# Redesigning an antibody Fv against a VapC toxin

The target, a bacterial type II toxin-antitoxin system VapC family toxin: MIIDTSAIVAIVKGEPDAEALLVTMRDAESLRMPTPNALELSIVLGPGRLDRLMDLLQQLGIRLIDFTHQHLLVAQHAHATYGRGSGSKAKLDFGDCMVYALAKVLDEPLLFKGDDFAHTDITPAR

The starting Fv, numbered sequentially along its heavy (H:) and light (L:) chains, with target residues left unprefixed below: VH: QVQLVQSGAEMKKPGSSVKVSCKASGGKFSLSFIDWVRQAPGQGLEWMGGILPIFGKIKYAEKFQGRLTITADRATNTAYMELSSLRFEDTAIYYCARDDILNLREPLIYYWGQGTLVTVSS VL: DIVMTQSPLSLPVTPGEPASISCRSNQSLRSNLGSYRLNWYLQRPGQSPQVLIYFARKRSPGVPDRFSGSGSGTDFTLKISRVEAEDVGVYYCMQSLQLPYTFGPGTKVDIK

Predicted starting complex, target first:
């Protein structure tokens, strides 16, 4: 299972579905996130939380996966197909394309919050 | 206010088991890491293991693997530790401690219970 | 496992004077993000431990500013600028870099 930044943000902020997101992660065989999306998390959560965020990712068993050239090619195609200016309703941003790429390369479902991937070919984890 | 209240002192015989409870109030129990730390008489502190109640994953220090079971009951906001095959050297004060996912500015192992004395004697 | 040591193991103090406690680890406590995963706890007589300092230098909420932490790598120090009677107890360092979390043997701080 690939974890988008939005799922972790929802958990850390205690949004209404935080527990449901955690249950979904608990039942998965593996939890992975691309290294750039971990950086996005630290930026979104702001200063003073980075060390505890990294502790949380480790405690949840989320493995950070290096972003490779293969991932780049998939992300570039994803942006052309689903990004802003593509005509798609998905409107994937910078971080979305990178997590999309990992999910496509590994052929795994993606855990996310909101409509970011609703108009893509990504398999939702829930 | 976050509080942890532990069960009372226990007298146990070698080879038996003990189960210690830790009832949490305040915050969201499901989104809290609960750790167990013990202290033998006149000795220092020893981390034993931990759980995230909603997640159900349990981490044990290797020396307790096979003897220690940590569980959580989300309906009662209570964590438990059970230590089996008790020995004289398991005589200690057992603490539960807590930190919350919702506050990443607070340290790990931040809120502590009052401790539970377990005495192992024949 | 990461081995933690402390010195001194016993520290008699006079109220109003400074105190200093050393903690050492057998490997670097530097995380991949540059933080030092070293924490200081105080256990007052008959009480549960409380965290004073985390990430080597950050004071826990409500901890007086007479307590400060410093150090890097494998060597860390807790300082009390002016000891008060309520500072009596056992001070433990703890590493939180990797499981299992491990504590130092403690430093007993006592008056005189």
């Amino acid at each position: 299972m690939i974890i988008d930044t939005s799922a972790i943000v929802a958990i850390v902020k205690g949004e209404p579905d935080a527990e449901a997101l955690l249950v979904t992660m608990r039942d998965a065989e593996s939890l992975r996130m691309p290294t750039p999306n971990a950086l996005e998390l630290s930026i979104v959560l702001g200063p003073g939380r980075l060390d505890r965020l990294m502790d949380l990712l480790q405690q949840l068993g989320i493995r950070l996966i290096d972003f490779t050239h293969q991932h780049l090619l998939v992300a570039q195609h994803a942006h052309a197909t689903y990004g802003r200016g593509s005509g798609s309703k998905a409107k994937l941003d910078f971080g979305d394309c990178m997590v999309y790429a990992l999910a496509k390369v590994l052929d795994e479902p993606l855990l996310f919050k909101g409509d970011d991937f609703a108009h893509t070919d990504i398999t939702p984890a829930r | 206010q976050v509080q942890l209240v532990q069960s009372g002192a226990e007298m146990k015989k070698p080879g038996s088991s003990v189960k210690v409870s830790c009832k949490a109030s305040g915050g969201k129990f499901s989104l809290s890491f609960i750790d167990w730390v013990r202290q033998a008489p006149g000795q220092g502190l020893e981390w034993m293991g931990g759980i995230l109640p909603i997640f159900g994953k349990i981490k044990y220090a290797e020396k307790f693997q096979g003897r220690l079971t940590i569980t959580a009951d989300r309906a009662t906001n209570t964590a438990y530790m059970e230590l089996s095959s008790l020995r004289f050297e398991d005589t200690a004060i057992y603490y539960c401690a807590r930190d919350d996912i919702l506050n990443l500015r607070e340290p790990l192992i931040y809120y502590w219970g009052q401790g539970t004395l377990v005495t192992v004697s024949s | 496992d990461i081995v933690m040591t402390q010195s001194p193991l016993s520290l008699p103090v006079t109220p109003g004077e400074p105190a200093s406690i050393s903690c050492r680890s057998n490997q670097s406590l530097r995380s991949n993000l540059g933080s030092y995963r070293l924490n200081w706890y105080l256990q007052r007589p008959g009480q549960s431990p409380q965290v004073l300092i985390y990430f080597a230098r950050k004071r826990s909420p409500g901890v007086p500013d007479r307590f400060s932490g410093s150090g890097s790598g494998t060597d860390f120090t807790l300082k009390i600028s002016r000891v008060e009677a309520e500072d009596v107890g056992v001070y433990y360092c703890m590493q939180s870099l990797q499981l299992p979390y491990t504590f130092g043997p403690g430093t007993k701080v006592d008056i005189k």

Every structure and effect here comes from comparing computed models, not from measurement.

## Variant 1

Q: H:F55 rests on L22, M25, R26 and L60, H:L102 grazes I11 through G14, H:L104 contacts V12, R49, R52 and L53, and L:S35 hydrogen-bonds to D51. Suppose we introduce H:F55L, H:L102M, H:L104K and L:S35F. What happens to predicted binding?

A: It weakens sharply. The model cannot place this variant reliably, so no single change can be blamed.

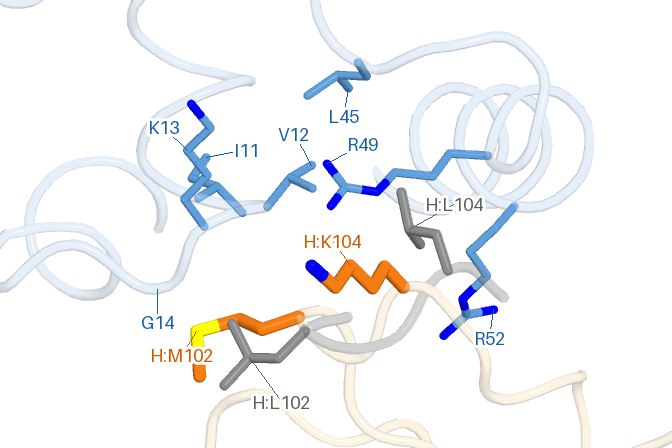
H:L104K and H:L102M near I11, V12, R49 and R52, with old side chains gray, new ones orange and target residues blue. The close-ups each come from a single predicted structure, whose polar contacts are dashed; only those that persist from model to model count as bonds in the text.

## Variant 2

Q: H:L31, in CDR-H1, only brushes L22. Does H:L31G enhance predicted affinity?

A: Yes, and it becomes the working design. The glycine makes no stable contact, but H:I101 picks up Q59, H:L102 gains I11 and H:L104 gains L56. Meanwhile, H:F33 leaves L56, and H:I54 loses E19 and its backbone hydrogen bond to R26. Removing the leucine may let CDR-H3 settle closer.

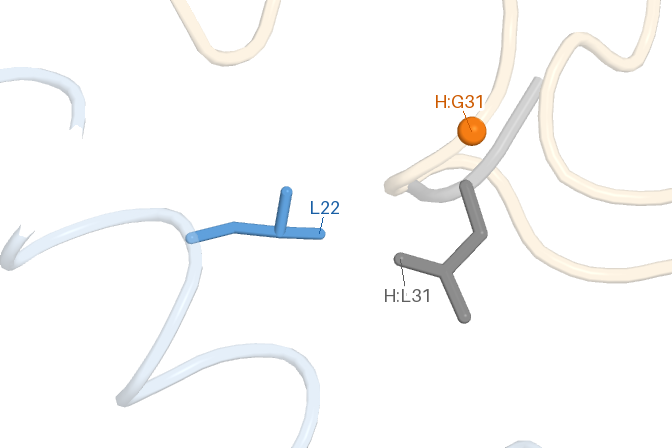
H:L31G beside L22.

## Variant 3

Q: H:F55 covers the patch around M25, L:S31 grazes D51, L:S35 hydrogen-bonds to it, and L:F55 lies against D51 and R52. True or false: combining H:F55L, L:S31K, L:S35D and L:F55I strengthens predicted binding.

A: False; it gets much weaker, with no trustworthy pose. Placing an aspartate near D51 could cause repulsion, but that change is not tested alone.

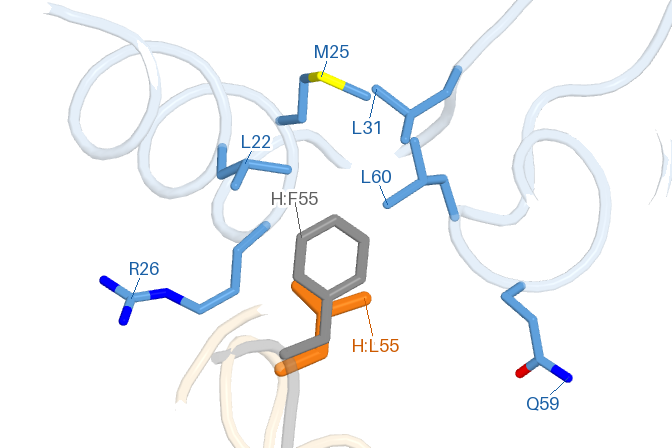
H:F55L, overlaid on the earlier pose, near L22, M25, R26 and L60.

## Variant 4

Q: H:I54 touches L22, and H:L104 sits among V12, R49, R52, L53 and L56. H:D99 forms a salt bridge with R52, as L:R37 does with D51 and D55. Which way does predicted binding move with H:I54V, H:D99N, H:L104Y and L:R37L?

A: Steeply downward, again without a dependable pose. Removing the charges behind three salt bridges is a plausible cause, though the other changes may contribute.

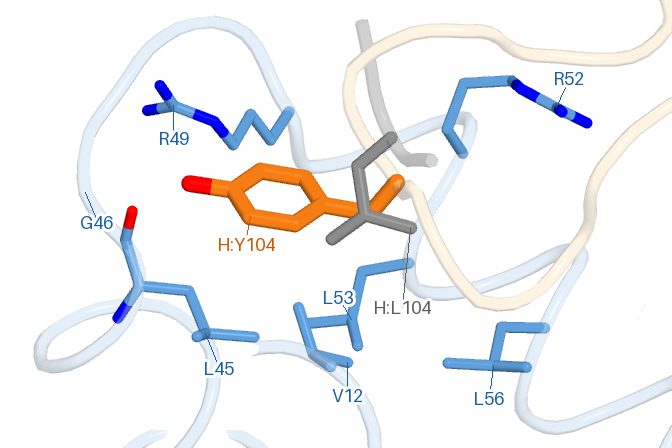
H:L104Y, overlaid on the earlier pose, among V12, R49, R52, L53 and L56.

## Variant 5

Q: L:S35, in CDR-L1, hydrogen-bonds to D51. Before we order L:S35M, is it expected to hurt binding?

A: Yes, badly. Methionine presses against D51 without the hydrogen bond. A carboxylate probably prefers a small hydroxyl partner to a long, greasy neighbor.

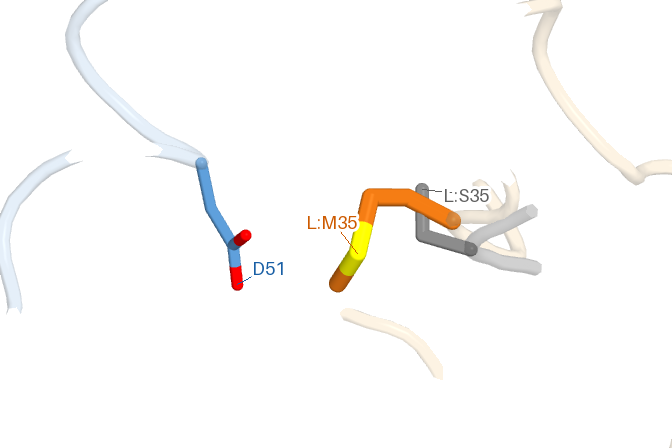
L:S35M beside D51, with the old binder overlaid on the new pose.

## Variant 6

Q: H:I101, in CDR-H3, leans on L56 and Q59. What would H:I101Y do to predicted binding?

A: It would weaken it. Tyrosine keeps L56 but loses Q59, although H:I54 regains its hydrogen bond to R26. The ring may fit this helix face less snugly than isoleucine.

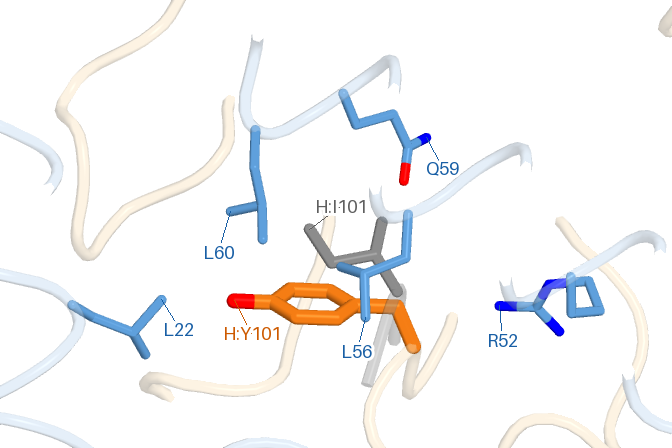
H:I101Y near L56 and Q59.

## Variant 7

Q: H:F33 skims Q59, H:F55 covers the M25 patch, H:D99 pairs with R52, and H:L104 nestles between V12 and the R52 helix. Do H:F33M, H:F55L, H:D99E and H:L104W together enhance predicted affinity?

A: No, it is greatly diminished. Methionine still skims Q59, leucine misses M25, glutamate loses the salt bridge, and tryptophan trades L56 for L45. Neighboring contacts shift too, so the cause cannot be isolated. Still, keeping a charge does not guarantee keeping its salt bridge.

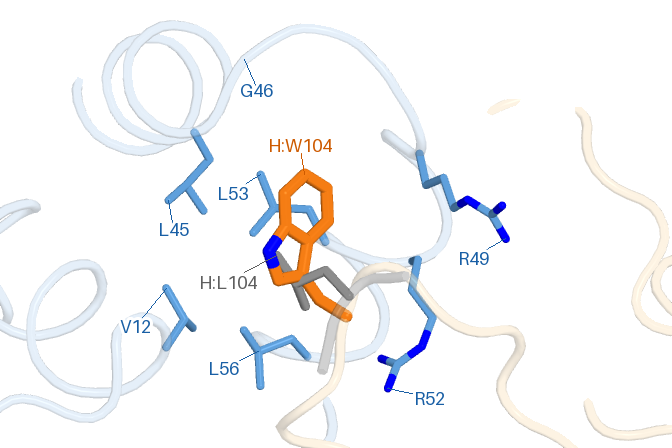
H:L104W among V12, L45, R49, R52, L53 and L56.

## Variant 8

Q: H:D100 makes a backbone hydrogen bond to R52. True or false: H:D100T strengthens predicted binding.

A: False; it drops a long way. The hydrogen bond survives, but H:I101 loses Q59 and H:L104 loses L56. Aspartate may help shape the loop, or supply useful negative charge near R52.

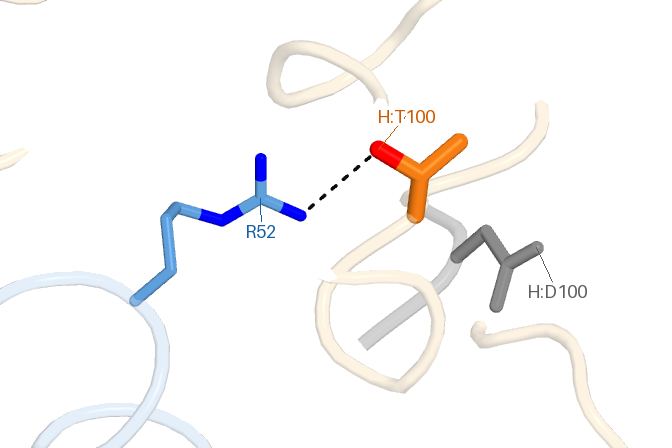
H:D100T beside R52.

## Variant 9

Q: H:I54, in CDR-H2, rests on L22. Where does H:I54Y take predicted binding?

A: Downward. Tyrosine contacts E19 instead and hydrogen-bonds to it, while framework residue H:R74 loses its salt bridge to that glutamate. The new bond apparently does not repay the lost packing and charge pair.

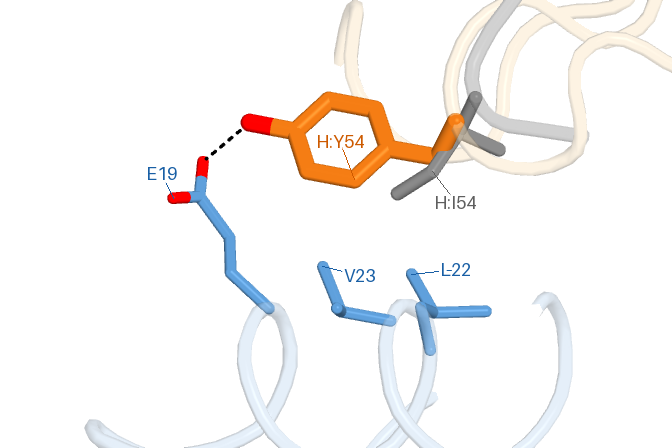
H:I54Y near E19, L22 and V23.

## Variant 10

Q: H:L104 touches V12, R49, R52, L53 and L56. If we order H:L104Q, should we expect binding to suffer?

A: Yes, severely. Glutamine retains only V12 and R49. A polar amide likely suits this pocket poorly, since its lining includes valine and leucines.

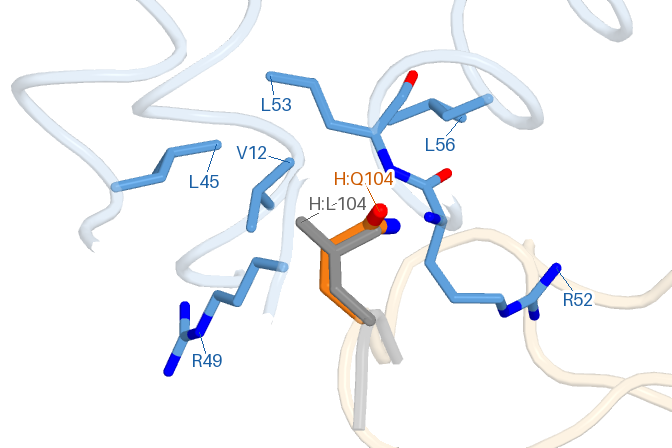
H:L104Q among V12, R49, R52, L53 and L56.

## Variant 11

Q: H:S30, in CDR-H1, just reaches E19 and L22. Suppose we make H:S30Y. What happens to predicted binding?

A: It improves, and the change joins H:L31G in the working design. Tyrosine lies against A18, E19 and L22, probably covering helix surface that serine is too short to use.

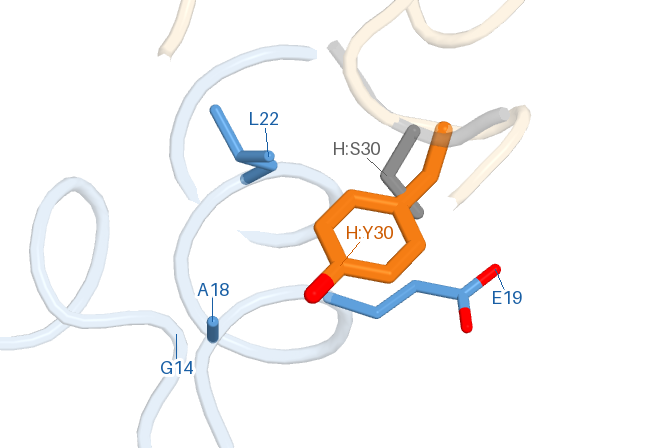
H:S30Y beside A18, E19 and L22.

## Variant 12

Q: H:K28 lightly touches G14 in a target loop. Does H:K28L raise predicted affinity?

A: No, it falls substantially. Leucine finds no lasting contact. H:Y30 loses A18 and H:E106 loses its backbone hydrogen bond to R52, while H:F33 gains Q59 and H:P107 gains R52. Lysine may offer the loop a polar partner, but its faint contact hardly explains so large a drop.

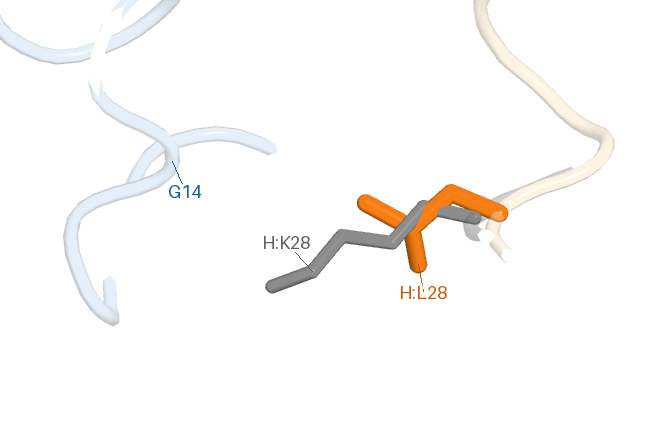
H:K28L near G14.

## Variant 13

Q: L:R37 forms salt bridges with both D51 and D55. True or false: L:R37K strengthens predicted binding.

A: False; it weakens. Lysine holds only D55. Arginine's broad guanidinium group seems better able to span two carboxylates.

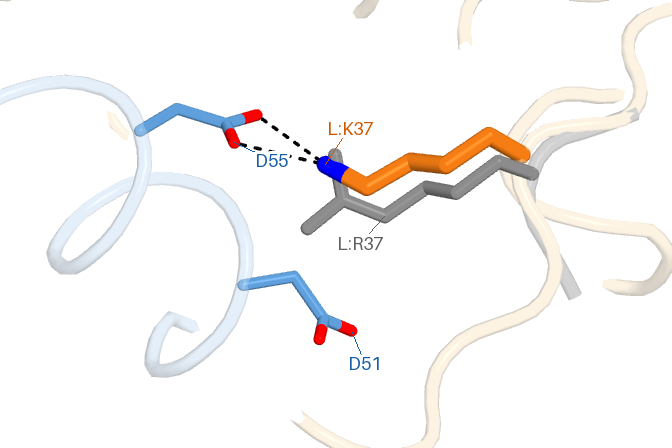
L:R37K beside D51 and D55.

## Variant 14

Q: H:L102 contacts I11, and H:R105 lies against the like-charged R49. H:E106 makes a backbone hydrogen bond to R52, which H:L108 also touches. Which way does predicted binding go with H:L102V, H:R105D, H:E106L and H:L108G?

A: Upward, and all four enter the working design. H:V102 keeps I11, H:D105 forms a salt bridge with R49, H:L106 keeps the backbone bond, and H:G108 only grazes R52. Elsewhere, L:K58 gains a hydrogen bond to the G48 backbone and H:F55 loses L22. Turning repulsion into attraction is an appealing explanation, but the credit belongs to the set.

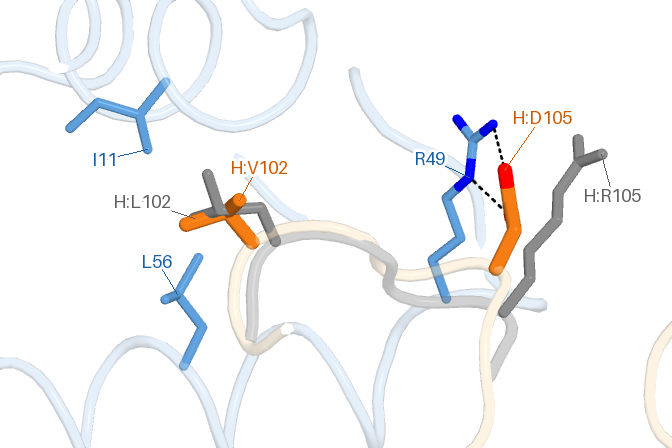
H:L102V and H:R105D near I11, R49 and L56.

## What this target wants

The best design carries H:S30Y, H:L31G, H:L102V, H:R105D, H:E106L and H:L108G. It is predicted to bind far better than the start, with a confidently modelled interface.

Its sequence: VH: QVQLVQSGAEMKKPGSSVKVSCKASGGKFYGSFIDWVRQAPGQGLEWMGGILPIFGKIKYAEKFQGRLTITADRATNTAYMELSSLRFEDTAIYYCARDDIVNLDLPGIYYWGQGTLVTVSS VL: DIVMTQSPLSLPVTPGEPASISCRSNQSLRSNLGSYRLNWYLQRPGQSPQVLIYFARKRSPGVPDRFSGSGSGTDFTLKISRVEAEDVGVYYCMQSLQLPYTFGPGTKVDIK

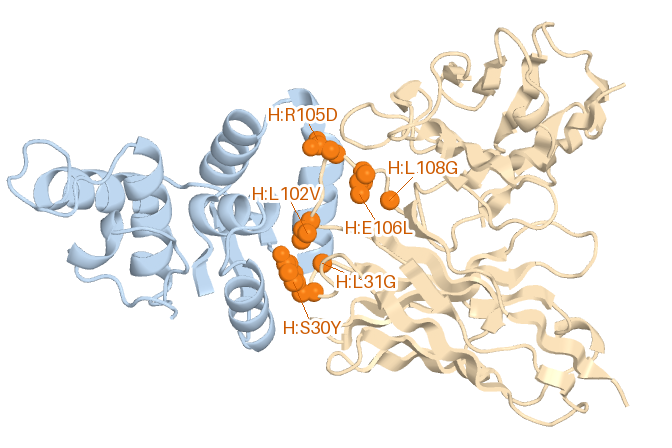
The final complex, with the target pale blue, the binder pale orange and changed side chains as orange spheres.

The predictions favor complementary charges along the target helix from R49 to D55. Aspartates at H:99 and H:105 meet R52 and R49, with another preferred at H:100. Arginine at L:37 spans D51 and D55, and serine at L:35 hydrogen-bonds to D51.

For packing, they favor leucine at H:104 between V12 and L53, isoleucine at H:101 on L56, and tyrosine at H:30 over A18, E19 and L22, with glycine beside it at H:31. Phenylalanine stays at H:55 against M25, R26 and L60, though it is never varied alone. Lysine at H:28 ends up hydrogen-bonded to the G14 backbone, and H:R74 pairs with E19.

The models argue against a polar amide at H:104, tyrosine at H:54 or H:101, and greasy replacements at L:35 or H:28. Even arginine to lysine at L:37 carries a predicted cost, so shape appears to matter alongside charge.